Q: What chemical problem does this site on a eukaryotic ubiquinol oxidase pose?

A: Its largely helical surface mixes aromatic and aliphatic patches with charges of both signs. A minibinder has to cover the greasy parts while giving nearby polar groups suitable partners. All structures and outcomes here come from computation, not measurement.

Q: These are the sequences.

Target: MTEAKWLQRMIFLETVAGVPGMVAGMLRHLKSLRTMQRDHGWIHTLLEEAENERMHLLTFFALRKPGPLFRAAVIAAQGVFFNAYFIAYLLSPRTCHAFVGFLEEEAVKTYTHALEEIDAGRLWKDTPAPAVAVQYWGLKEGANMRGKPLKAYLILAVRADEACHAHVNHTLSKLKTNETNPFAVGASQLP

Starting binder: LKLERNEADLTPDQKIGRRLIRALMGSKPDDPSEWYSPEDRKIDEAWLRYRRKYAKKNGLSFTYQ

This is the structural model for those sequences.
């Protein structure tokens, strides 16, 4: 698969992956407001997940600008997924978090395959990391798609994020909706 | 970041979620150990520790408190 096709796949993946955290965060935020009850730290984690996926998108978008047909497909997919996920979250938040946990596992698998291609020298041999990514992840000098040292390796940072999202969502899927999020700000537990 | 697990350890919600993902993605059942090694896990965990420190140092969303 060419570099352009990998970027297009990654862009599409990230537009989809950015939906669940925003929907869940929004629904819990609004419920907390109307019931005047504490959320127990879920909203921040969920919105941070959505922002993280958005930063993945902006990073890949800096490397490739998709055409109008691809953009139309994204709009359609987002529309379908947003509404389906919104309704599903109203019915069973725990099932939705389990679903996202496995969705993020598919993302980890995808980026692991991309890392294999990059490490073999087949993709992005000398492609520097976009400035937005350097700032967001704190990448070291010489950051690129194919990085040494470890802290300069952009796609590795992306995979690590997706692994974290998978872990967090699987954990949340096992909690009652009114339990304290163990990953909340101030919690010591690492995803 | 442990993705490896026994079938018996999955909750009912997780079983449904996995079935849905497999249906939507057309994915074959596989074990994460086939594509996510213990070394991959250690590397990713090290990366997340670095990013947490970076966020805290710069007053970003990953900082607690």

Round one substitutes R51K in the binder's second helix. What happens?

A: Predicted binding is improved, and this becomes the working design. Lysine, like arginine, forms a salt bridge with target D161, hydrogen-bonds to Y136 and lies against Y136 and W137. With the same partners on both occasions, the contacts do not explain the gain.

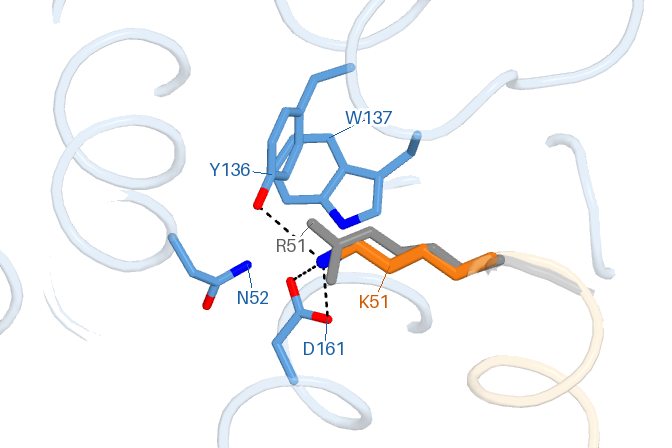
R51K near target Y136, W137 and D161, with the old side chain gray, the new one orange and target residues blue. Here and below, any dashes link polar atoms that lie close in one sampled model; a bond that most other predictions lack is treated as absent in the text.

Q: What about I16T/R18K/R52F/T63Q?

A: It ranks far lower, with no reliable binding mode. In the working design, I16 touches target T95, R18 rests on F102 and R52 hydrogen-bonds to the P191 backbone, while T63 has no stable partner. No single substitution can be blamed.

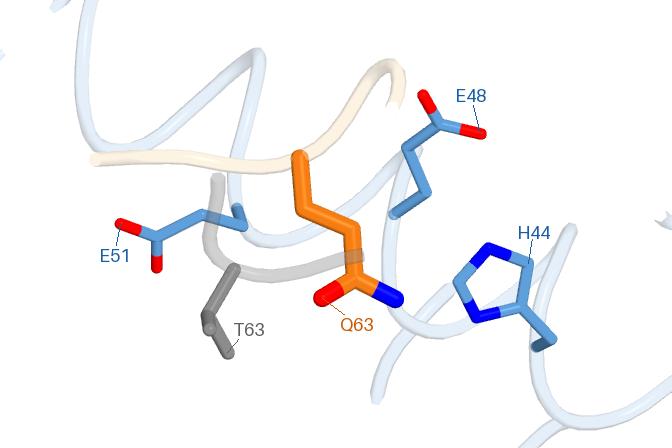
T63Q beside target H44, E48 and E51.

Q: And I43L, in the second helix?

A: Predicted binding is unchanged. Both isomers lean on target L156, suggesting that either shape suits this hydrophobic contact. The working design keeps I43.

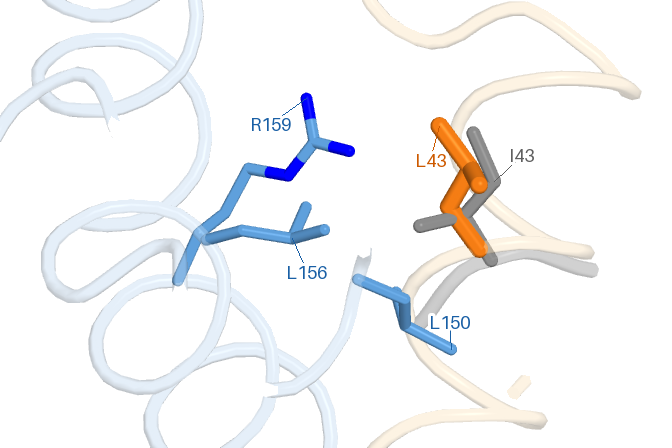
I43L with target L150, L156 and R159.

Q: How does K51E fare?

A: It is predicted to impair binding. Glutamate still touches target W137, but loses the hydrogen bond to Y136 and puts a negative charge beside D161. Trading a salt bridge for repulsion is the likely cause, and K51 stays.

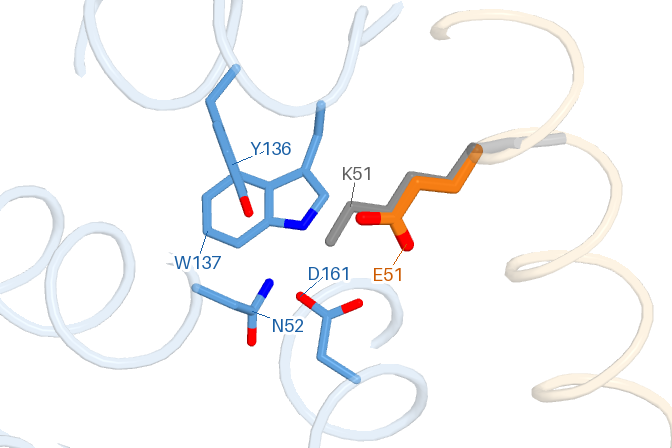
K51E near target Y136, W137 and D161.

Q: What does I21T/R52M do?

A: Predicted binding is reduced. In the first helix, threonine keeps isoleucine's contacts with target F99, F102 and L103 and adds a hydrogen bond to the F99 backbone, but no longer reaches E106. Methionine gives up R52's bond to target P191, and binder Q14 loses its bond to target H170. The two substitutions' effects cannot be separated.

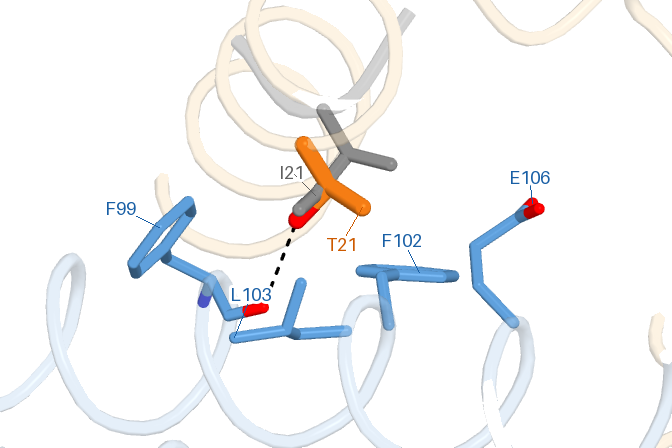
I21T among target F99, F102, L103 and E106.

Q: What comes of I21E/W47E?

A: The pair is predicted to be neutral and is not kept. Binder E21 stays on the same hydrophobic patch, despite the like charge of target E106. Binder W47 spans target L139, L150, K151, L156, A157 and A160, whereas glutamate reaches only A160. The contacts do not explain why so much lost packing is tolerated.

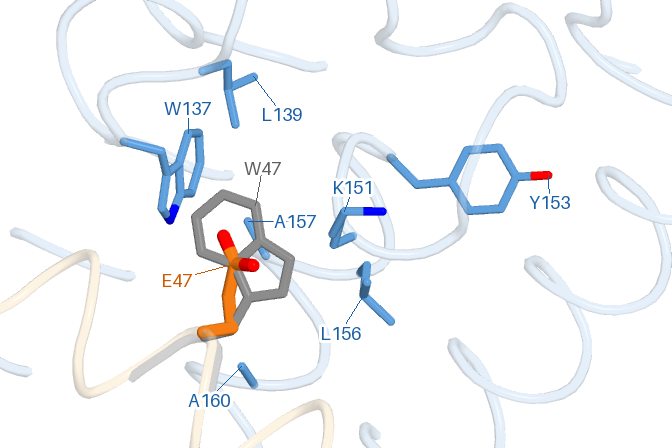
W47E with target residues including L139, K151, L156 and A160.

Q: And R18A, in the first helix?

A: This is predicted to be deleterious. Alanine still touches target F102, but arginine's long chain may cover the ring better. Binder L3 also moves from target E105 to A166 and H167, so the cause may not be purely local.

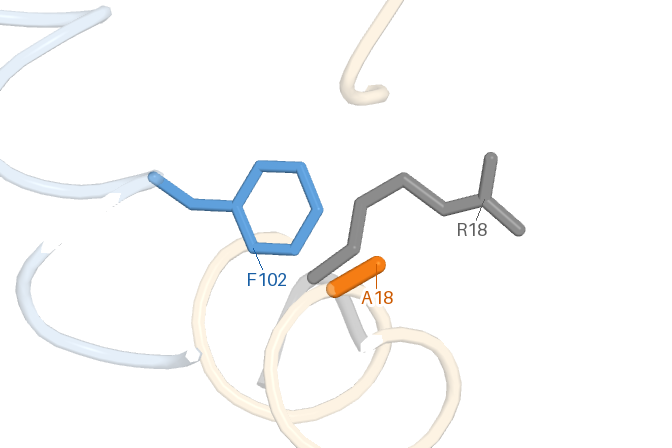
R18A against target F102.

Q: How does I16W/D44F compare?

A: It ranks lower, and the binder shifts position. Tryptophan only grazes target T95, where isoleucine sits snugly. Phenylalanine abandons D44's salt bridge with target R159 and lies against C164, H167 and F183. The new hydrophobic contacts apparently fail to offset what the pair disrupts.

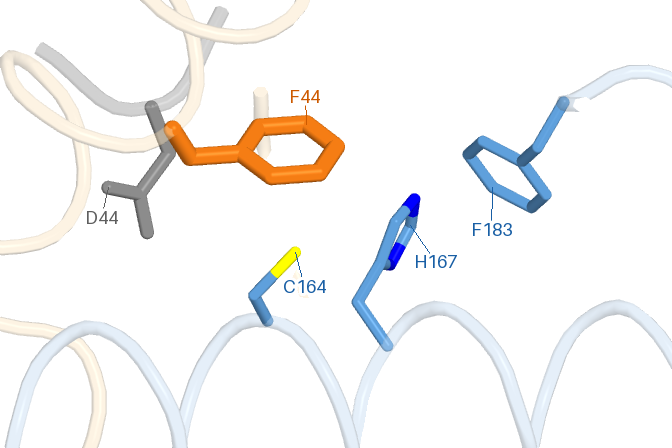
D44F with target C164, H167 and F183, the old binder overlaid on the new pose.

Q: What happens with D13R, in the first helix?

A: Predicted binding is reduced. Aspartate forms a salt bridge with target R94 and a hydrogen bond with T95. Arginine touches both but makes neither bond, and sets a positive charge beside R94, which probably accounts for the loss.

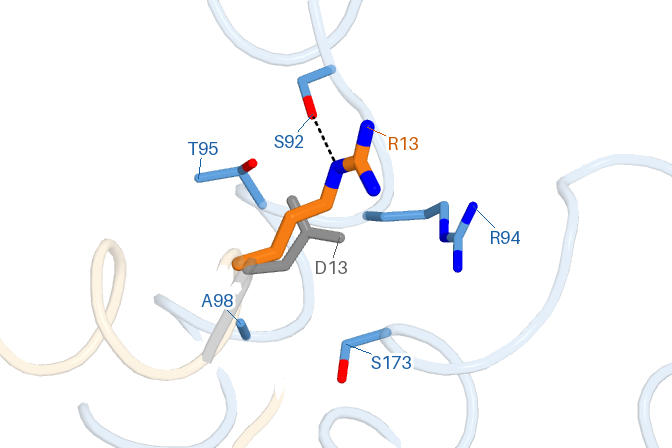
D13R near target R94 and T95.

Q: What about L24F/Y50H/K51R/Q65P?

A: Predicted binding is unchanged, so the working design stands. Binder F24 extends leucine's contact with target F99 to V16 and F81. The terminal proline meets target C164, H167, V168 and F183, where glutamine has no lasting contact. Histidine keeps Y50's hydrogen bond to the target G138 backbone and adds one to that of W137, but packs less widely. Arginine retains the bridge to target D161 without the bond to Y136. Gains and losses may cancel.

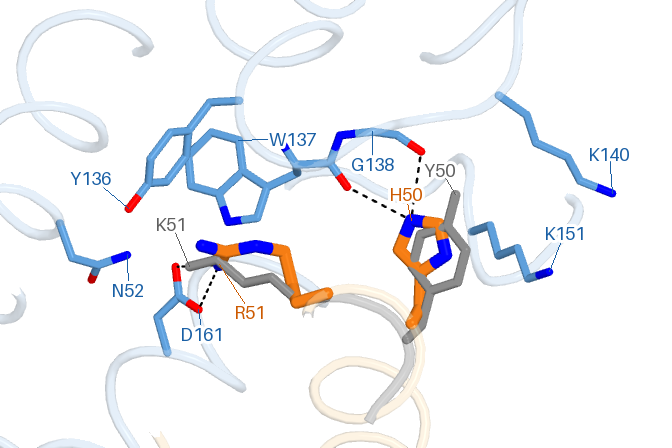
K51R and Y50H near target Y136, W137, G138, K151 and D161.

Q: And Q14M/Y36E/R49K/K51A?

A: Predicted binding is sharply reduced, and no dependable pose emerges. The substitutions remove Q14's polar group, which bonds to target H170, Y36's ring, which lies on V108 and R159, and K51's charge, which pairs with D161. Binder R49 has no regular partner. Any of these losses could contribute.

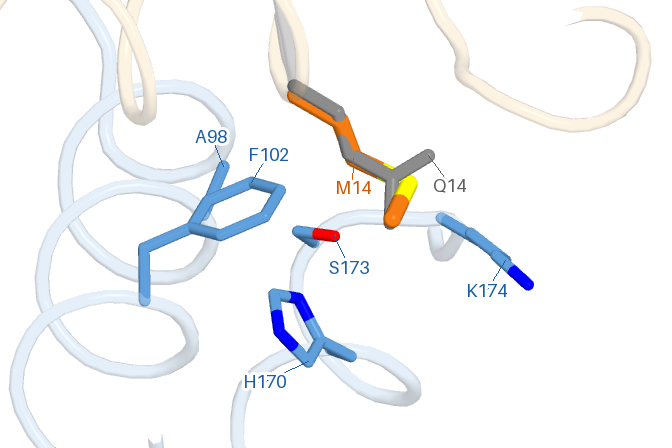
Q14M near target A98, F102 and H170.

Q: What does D40N/Y50S do in the second helix?

A: It is predicted to impair binding. Asparagine replaces the salt bridge to target R159 with a hydrogen bond. Serine loses tyrosine's hold on target G138, K140 and K151. Lost charge and lost reach are both plausible causes.

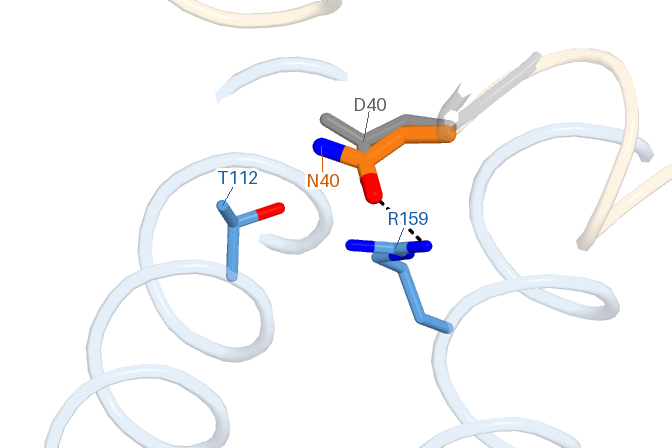
D40N with target T112 and R159.

Q: How does S27H/W35A/W47I/R52Y fare?

A: It ranks lower. Alanine loses W35's packing on target E105, V108 and K109, merely brushing T112. Isoleucine keeps only W47's contacts with target L156, A157 and A160. Tyrosine drops R52's bond to target P191, and histidine, like serine, is hardly engaged. Since the earlier pair containing W47E is neutral, shrinking position 47 need not be the cause.

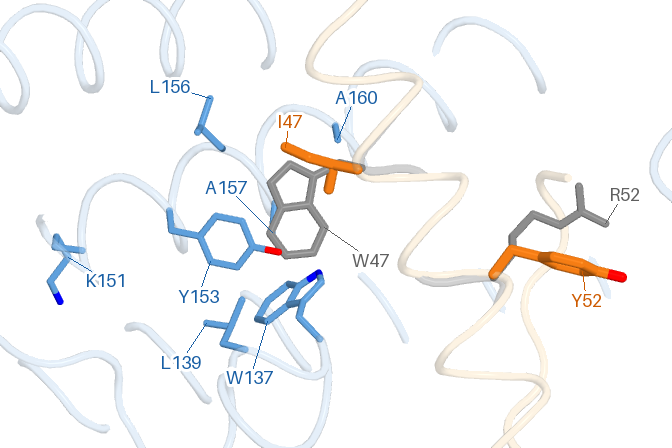
W47I and R52Y, with target residues including W137, L139, L156 and A160.

Q: What about L1F/D30E/Y36F/L48I?

A: The set is predicted to be strongly deleterious. Binder F1 still touches target A163 and H167, F36 touches V108 and R159, and I48 touches A160 and C164. Glutamate loses D30's salt bridge to target K109, and some second-helix packing disappears. These modest changes do not readily explain so large a drop.

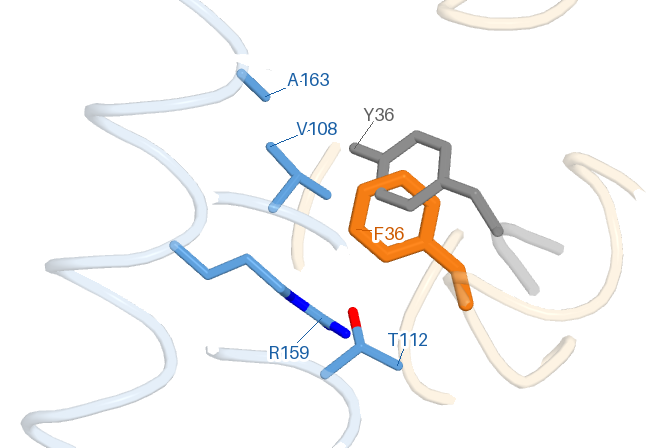
Y36F with target V108, T112, R159 and A163.

Q: And Y36F/R52F?

A: Predicted binding is reduced, and the pose moves. Binder F36 keeps tyrosine's partners and adds target A163. Binder F52 trades the bond to target P191 for packing on C164, V168 and F183. The shift brings binder D40 near target D119, a like charge, which may offset the added packing.

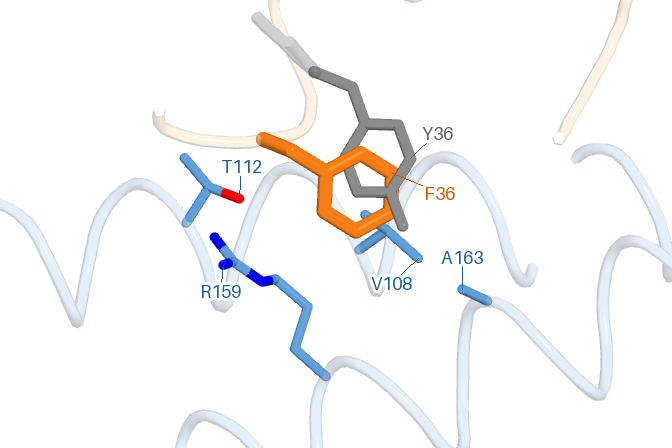
Y36F near target V108, R159 and A163.

Q: What comes of K28E/W35Y/Y54W/Q65P?

A: The set is predicted to be beneficial and becomes the working design. In the loop between the helices, Y35 keeps tryptophan's packing on target V108 and K109 and hydrogen-bonds to the E105 backbone. Binder W54, like tyrosine, bonds to the target Q135 backbone and covers W137 and G138. The previously unengaged position 65 now rests on target C164 and F183, while position 28 still has no steady partner. The new bond and terminal packing may help, but neither is tested alone.

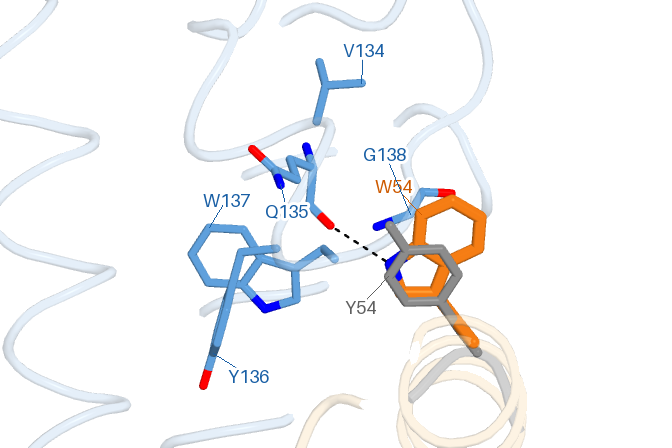
Y54W beside target Q135, Y136, W137 and G138.

Q: What does I21A do?

A: It is predicted to be neutral, and I21 stays. Alanine still touches target F99, F102 and L103. Binder M25 gains contacts with target L13 and L103, perhaps compensating for the smaller side chain.

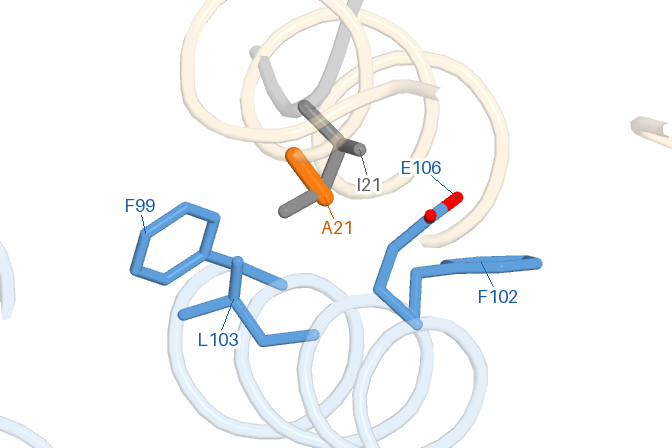
I21A among target F99, F102, L103 and E106.

Q: And L24F/Y64G?

A: The pair is predicted to improve binding and is carried forward. Phenylalanine widens leucine's contact with target F99 to include F81 and L103, a good match for an aromatic, greasy patch. Glycine gives up tyrosine's packing on target C164 and H165, only skimming C164, V168 and F183. Binder E4 gains contacts as R5 loses its salt bridge to target E105. Since L24F also appears in a neutral set, it cannot take sole credit.

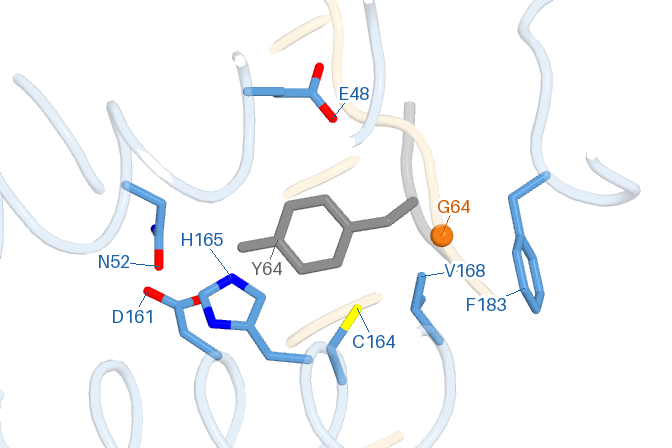
Y64G near target residues including C164, H165, V168 and F183.

Q: Which design is best overall?

A: This last one, which carries L24F/K28E/W35Y/R51K/Y54W/Y64G/Q65P. It ranks far higher than the start, with a confidently predicted interface.

Final binder: LKLERNEADLTPDQKIGRRLIRAFMGSEPDDPSEYYSPEDRKIDEAWLRYKRKWAKKNGLSFTGP

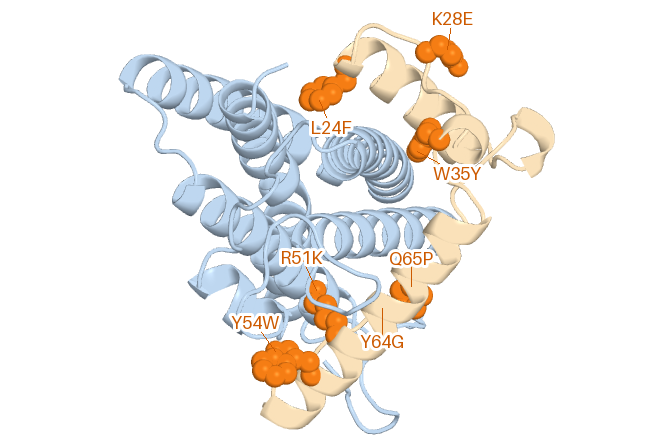
The final complex, with the target pale blue, the binder pale orange and side chains that differ from the start as orange spheres.

Q: What does this target want from a binder?

A: The predictions most clearly favor complementary charges: an acid at binder position 13 facing target R94, and a base at 51, preferably lysine, facing D161. They also prefer arginine to alanine at 18, over target F102.

Evidence from grouped substitutions is less certain. It supports keeping binder D40 and D44 for target R159, along with Q14, Y36 and R52, although R52 has no steady contact in the final model. The best design places phenylalanine at 24 on the target's F81, F99 and L103 patch, and proline at 65 on C164 and F183. Its aromatics at 35, 50 and 54 combine packing with hydrogen bonds to the target backbone. Binder positions 21 and 43 allow some variation, and W47 may be less essential than its broad packing suggests.

The predictions argue against reversing the charges at binder positions 13 and 51, and against aromatics at 44 or 52, which here accompany shifted or lost poses and lower ranks.